# Substitutions in a nanobody against a response regulatory domain-containing protein

The target is a response regulatory domain-containing protein: MKSVLLIEDDKLISSLVRFRLNKEGYHVTTVEDGIQGLDAIENGHHDLIITDVMIPYKNGIEIINHSKKINPKIPVIVLSSLGEEEATVIKAFEMGASDFIPKPFNPNELSVRVNRLLRH

The starting nanobody, numbered sequentially along its chain: EVQLVESGGGLVQPGRSLTLSCAASGSISSSSIAGWYRQAPGKQRELVAAILDDRTDYADSVKGRFTISRDNAKNSIYLQMNSLRPEDTALYYCARYGFGRPSKLYWGQGTQVTVSS

All structures and binding changes described here are computed predictions, unconfirmed by experiment.

## Step 1: A50->N

Predicted affinity decreases with A50->N in CDR2. The alanine only grazes target L12 and S15, and the variant cannot be placed reliably on the target. A larger, polar side chain may fit poorly so close to that helix.

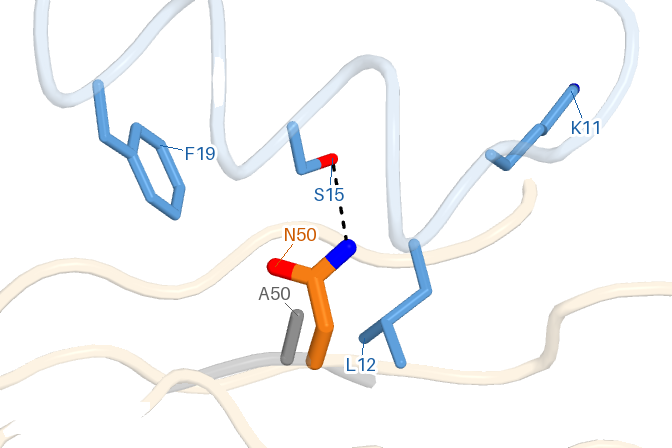
A50->N near target K11, L12, S15 and F19, with the old side chain gray, the new one orange and target residues blue. Each close-up shows one of several predicted models, with close polar atoms joined by dashes; the discussion ignores those that don't recur across predictions.

## Step 2: A34->V + D57->R + F99->Y

A34->V + D57->R + F99->Y, one substitution in each CDR, is predicted to destabilize the complex severely. Originally, A34 brushes target L12, F99 rests on target P107, and D57 makes a hydrogen bond to target S15 and a salt bridge to target R18. The variant has no trustworthy pose. Repulsion between R57 and target R18 is plausible, though any of the three could contribute.

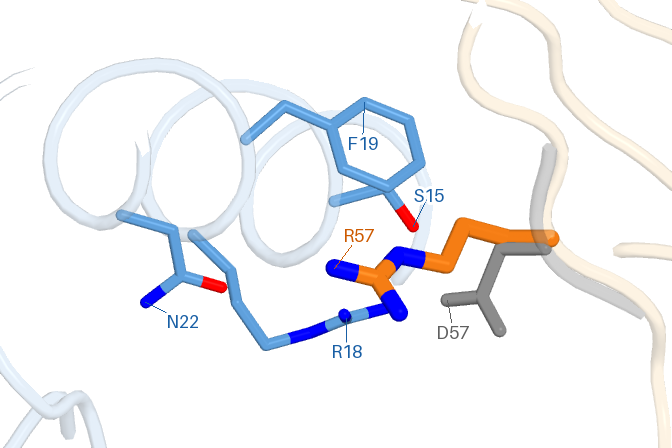
D57->R overlaid on the earlier design's pose, with target S15, R18, F19 and N22.

## Step 3: D57->R + Y97->T + S103->R

With D57->R + Y97->T + S103->R, predicted affinity decreases sharply. In the starting CDR3, Y97 lies against target L16, P104 and F105 and hydrogen-bonds to the F105 backbone, while S103 touches target P104. The new contacts are uncertain, but threonine is probably too short to replace the ring, on top of the charge reversal at 57.

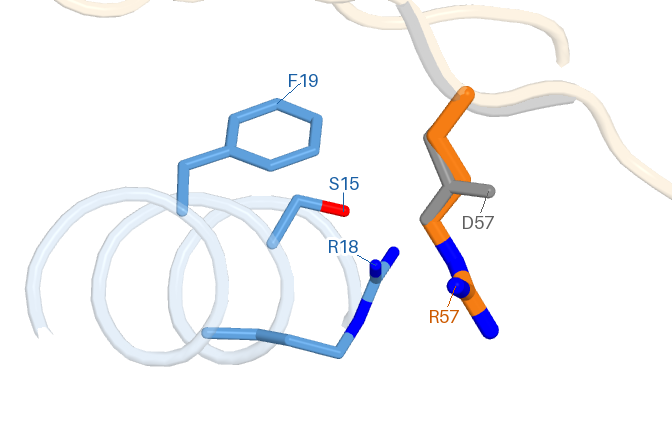
D57->R superimposed on the earlier design's pose, beside target S15, R18 and F19.

## Step 4: T56->Y + Y97->A + F99->G

A large decrease in predicted affinity follows T56->Y + Y97->A + F99->G. T56 in CDR2 hardly meets target F19, whereas the two CDR3 rings cover target L16, P104, F105 and P107. Losing that nonpolar cover is a likely cause, although no dependable model shows it.

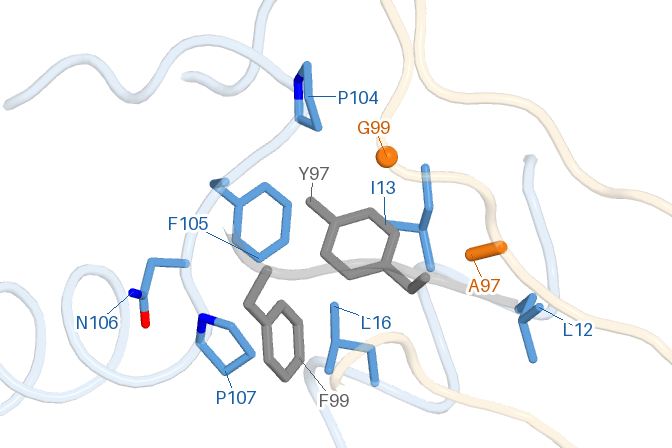
Y97->A + F99->G, with target L12, I13, L16 and P104 through P107.

## Step 5: I33->L + R55->G + D57->E

I33->L + R55->G + D57->E is predicted to destabilize the complex. I33 in CDR1 nestles among target L12, S15, L16 and F19. R55 and D57 also touch target F19, and R55 hydrogen-bonds to its backbone. All three substitutions alter residues facing one helix, and their effects cannot be separated, nor the variant confidently placed. The start remains the best design so far.

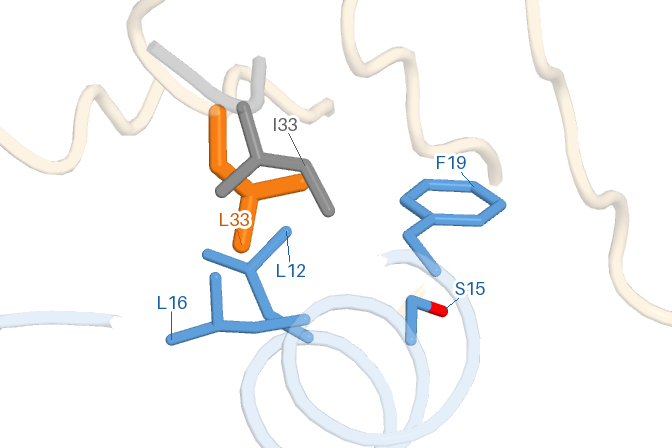
I33->L among target L12, S15, L16 and F19.

## Step 6: L52->M

Predicted affinity increases with L52->M in CDR2. Leucine touches only target F19, while methionine also reaches target L16 and R20. Its longer, flexible, unbranched side chain probably follows the helix surface more closely. M52 is carried forward.

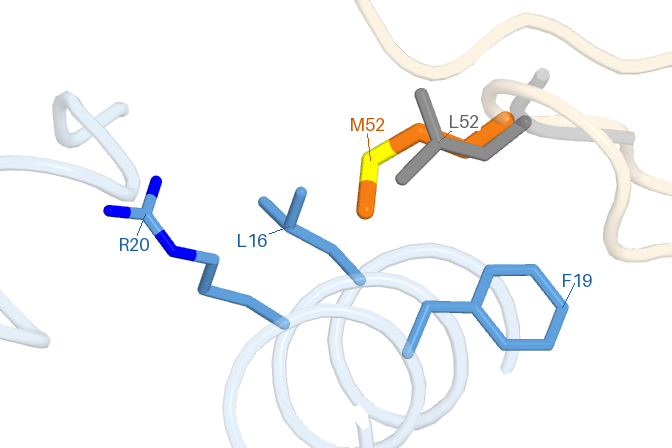
L52->M beside target L16, F19 and R20.

## Step 7: A34->S + R55->A + S103->P

Together, A34->S + R55->A + S103->P are predicted to stabilize the complex. Position 34 still skims target L12, and A55 keeps arginine's contact with target F19. P103 adds target N106 to the existing contacts with target P104 and F105. Nearby, F99 gains a backbone hydrogen bond to target N106, and Y97 trades target L16 for I13. CDR3 may sit better against the target loop, but no single substitution can take the credit. All three are kept.

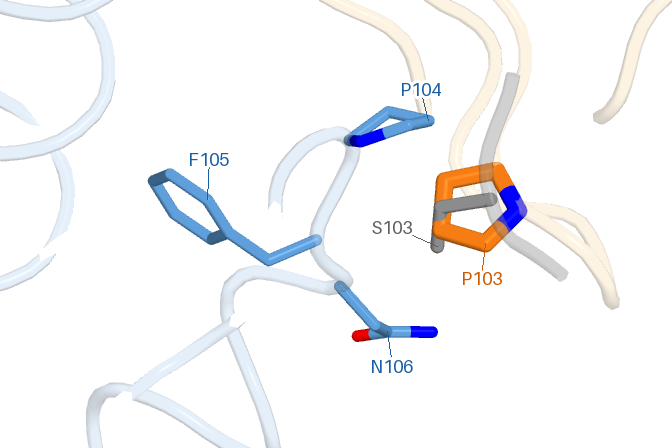
S103->P against target P104, F105 and N106.

## Step 8: P103->V

P103->V leaves predicted affinity about the same. Valine meets target P104, F105 and N106 just as proline does, suggesting that a compact nonpolar side chain suffices without proline's ring. P103 stays.

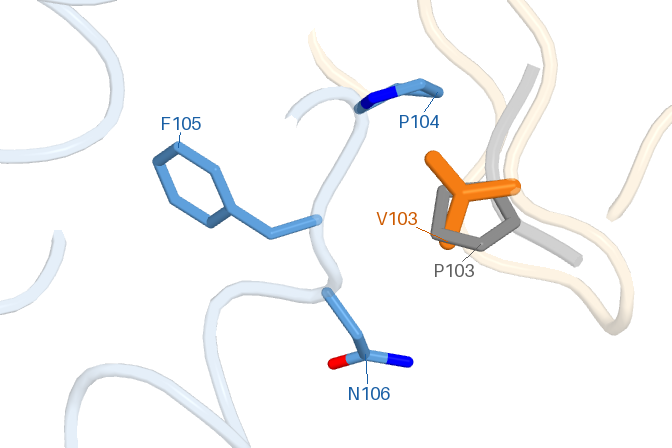
P103->V next to target P104, F105 and N106.

## Step 9: D57->T

On its own, D57->T decreases predicted affinity. Threonine still touches target F19 but loses the hydrogen bond to target S15 and the salt bridge to target R18. The small, neutral side chain apparently offers nothing in exchange, so D57 is retained.

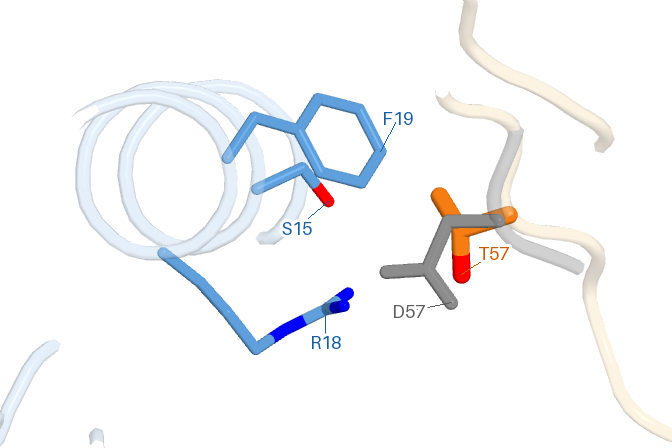
D57->T with target S15, R18 and F19.

## Step 10: I33->Y

I33->Y is predicted to destabilize the complex. Tyrosine keeps isoleucine's partners and adds a hydrogen bond to target S15, but its surroundings shift. Binder A50, Y97 and W107 gain contacts with target F19, L16 and L12, respectively, while framework L47 loses target K11 and L12, and M52 loses target L16. The bulky ring may force a poorer overall fit, and it is not kept.

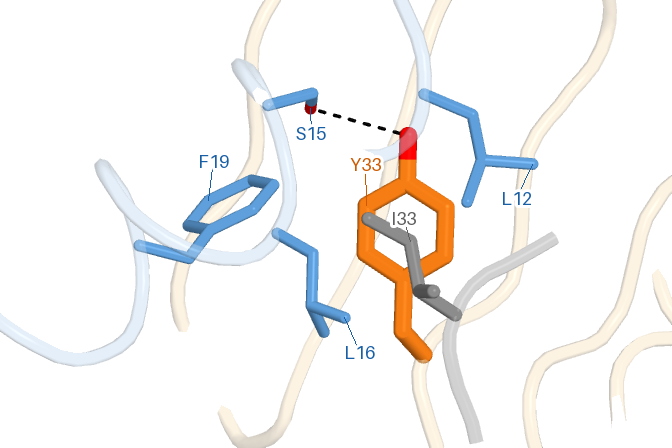
I33->Y among target L12, S15, L16 and F19.

## Step 11: A55->S

Predicted affinity is essentially unchanged by A55->S. Both small side chains lie against target F19, and the hydroxyl finds no new partner. The best design so far keeps A55.

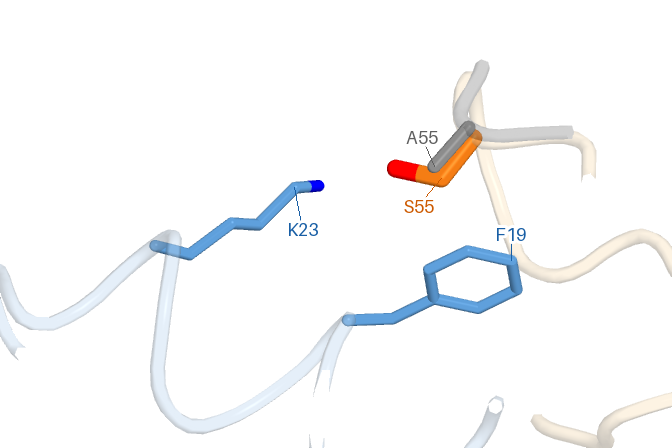
A55->S near target F19 and K23.

## Step 12: G98->D

G98->D in CDR3 increases predicted affinity. Neither residue makes a persistent contact with the target. Elsewhere, Y97 regains target L16, P103 loses target N106, and binder D53 loses a salt bridge to target K23. These contacts do not clearly explain the gain, though replacing glycine might restrain the loop between Y97 and F99. D98 joins the best design so far.

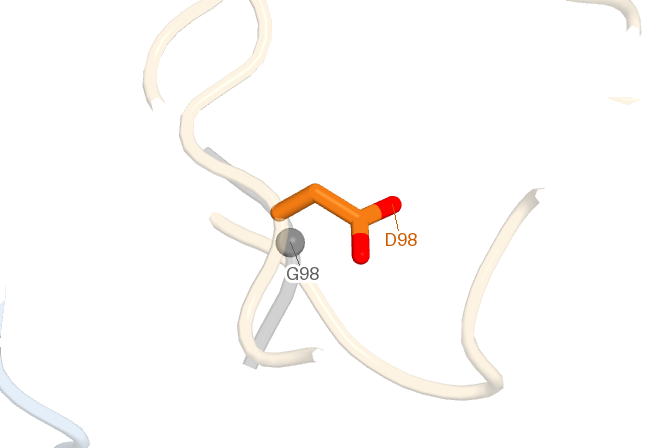
G98->D, with no target residue close enough to be drawn.

## Step 13: I33->L + M52->L + P103->G

I33->L + M52->L + P103->G is predicted to destabilize the complex greatly. L33 loses target S15, L52 loses target R20, and G103 gives up target F105 while scarcely reaching P104. New contacts from A50 to target F19 and from R101 to target E109, the latter a salt bridge, apparently cannot offset thinner packing on both helix and loop. None of the three is kept.

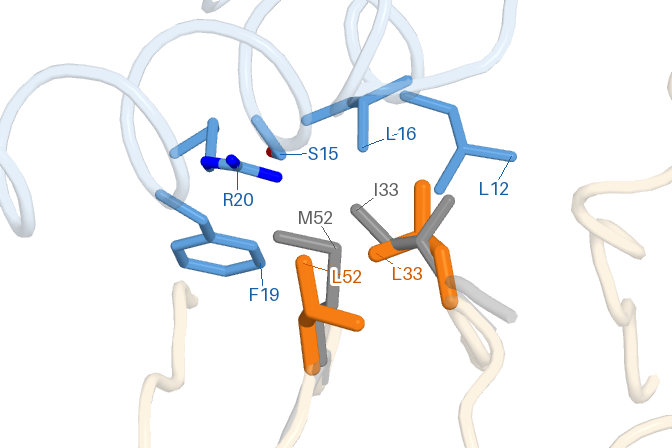
I33->L + M52->L along target L12, S15, L16, F19 and R20.

## Step 14: T56->D

T56->D makes no appreciable difference to predicted affinity. Either residue only brushes target F19. Neighboring D57 loses its hydrogen bond to target S15, which suggests that this bond alone is dispensable. T56 remains.

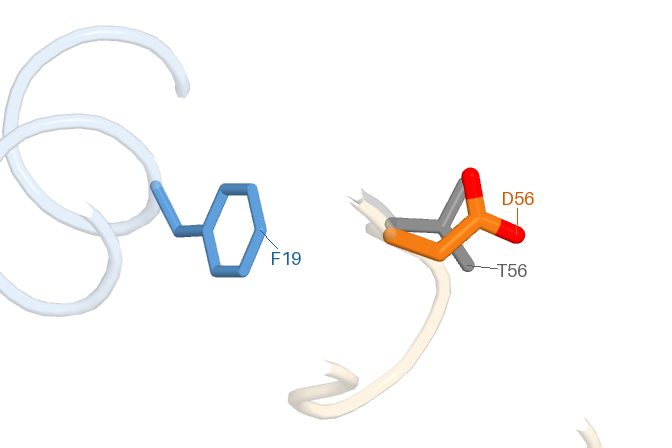
T56->D near target F19.

## Step 15: Y97->W

With Y97->W, predicted affinity holds about level. Tryptophan preserves the packing against target I13, L16 and P104 and the hydrogen bond to the target F105 backbone, and adds packing against F105. Either aromatic hydrogen-bond donor seems to serve, and Y97 stays.

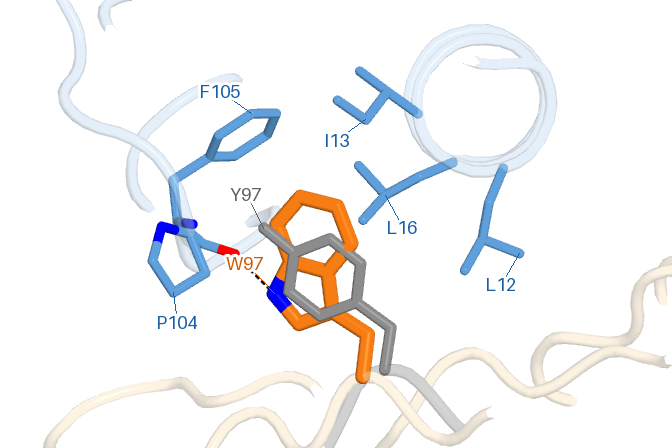
Y97->W amid target L12, I13, L16, P104 and F105.

## Step 16: D57->Y

D57->Y is predicted to leave the complex about as stable as before. Aspartate's bonds to target S15 and R18 give way to glancing contacts with target K11, S15, R18 and F19. These do not readily explain the result, though the broad ring may compensate in a way threonine cannot. D57 is retained.

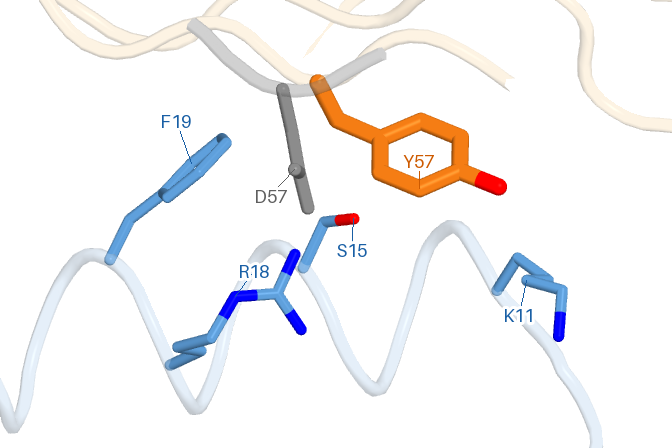
D57->Y beside target K11, S15, R18 and F19.

## Step 17: M52->F

Predicted affinity decreases with M52->F. Methionine here touches target F19 and R20, whereas phenylalanine touches target L16 and F19. Like leucine, the rigid ring misses R20, so flexible reach probably matters more than hydrophobic bulk. M52 stays.

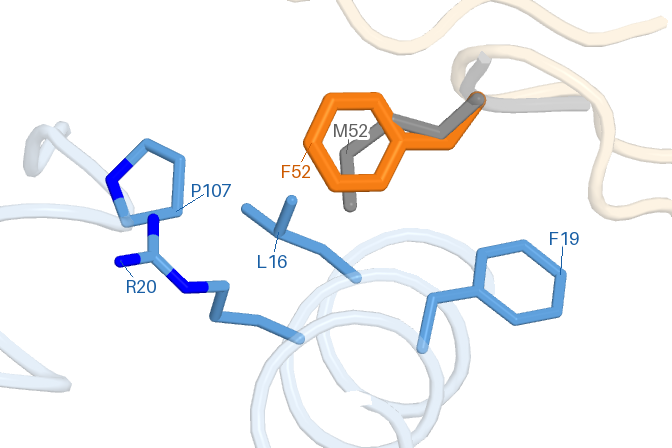
M52->F with target L16, F19, R20 and P107.

## Step 18: A55->I + Y97->I + P103->I

A55->I + Y97->I + P103->I is predicted to destabilize the complex. I55 keeps target F19, and I103 adds target N106. I97 touches target L12 and P104 but loses target I13, L16 and the hydrogen bond to F105. Meanwhile, A50 gains target F19 and D57 loses its bond to target S15. The missing aromatic at 97 is a plausible cause, though it is not tested alone, and the set is dropped.

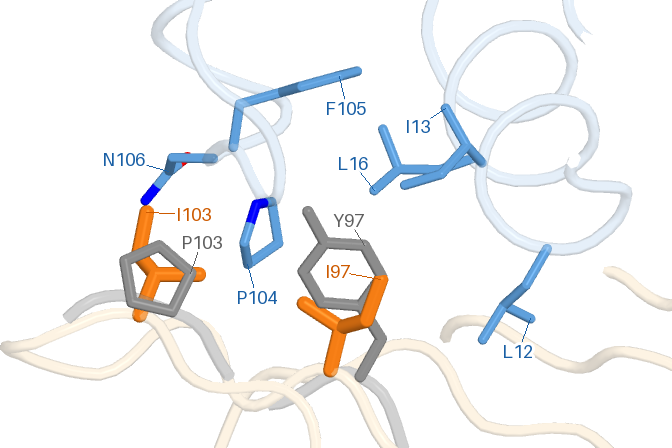
Y97->I + P103->I, with target L12, I13, L16, P104, F105 and N106.

## The best design and what the predictions favor

The best design overall comes from step 12. It carries A34->S + L52->M + R55->A + G98->D + S103->P, and its predicted affinity is far higher than that of the start.

Its sequence is: EVQLVESGGGLVQPGRSLTLSCAASGSISSSSISGWYRQAPGKQRELVAAIMDDATDYADSVKGRFTISRDNAKNSIYLQMNSLRPEDTALYYCARYDFGRPPKLYWGQGTQVTVSS

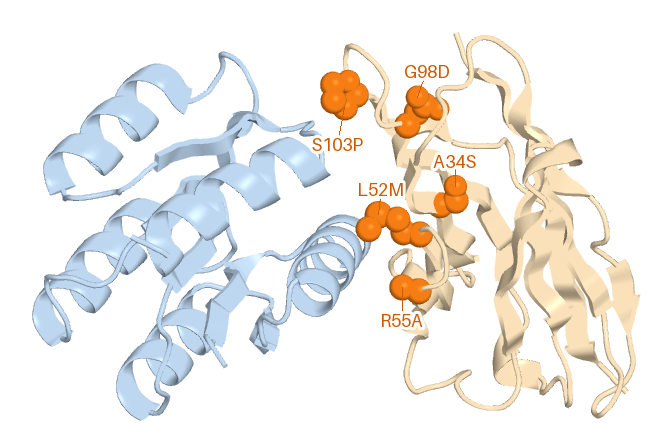
The final complex, with the target pale blue, the binder pale orange and side chains that differ from the start as orange spheres.

The confidently modelled interface spans a largely nonpolar face of the target helix from K11 to R20 and the target segment from P104 to P107. Against the helix, the predictions favor isoleucine at binder position 33 and a flexible methionine at 52 that reaches target F19 and R20, with framework Y37 and L47 covering target L12. Aspartate at 57 pairs with target R18, although tyrosine does about as well. Alanine or serine suits 55.

In CDR3, they favor an aromatic at 97 that can hydrogen-bond to the target F105 backbone, aspartate over glycine at 98, and proline or valine at 103. F99 covers target L16 and P107, though it is never varied alone.

The predictions argue against tyrosine at 33, asparagine at 50, leucine or phenylalanine at 52, and threonine at 57. They also disfavor the combinations that put arginine at 57, remove the ring at 97 or leave glycine at 103.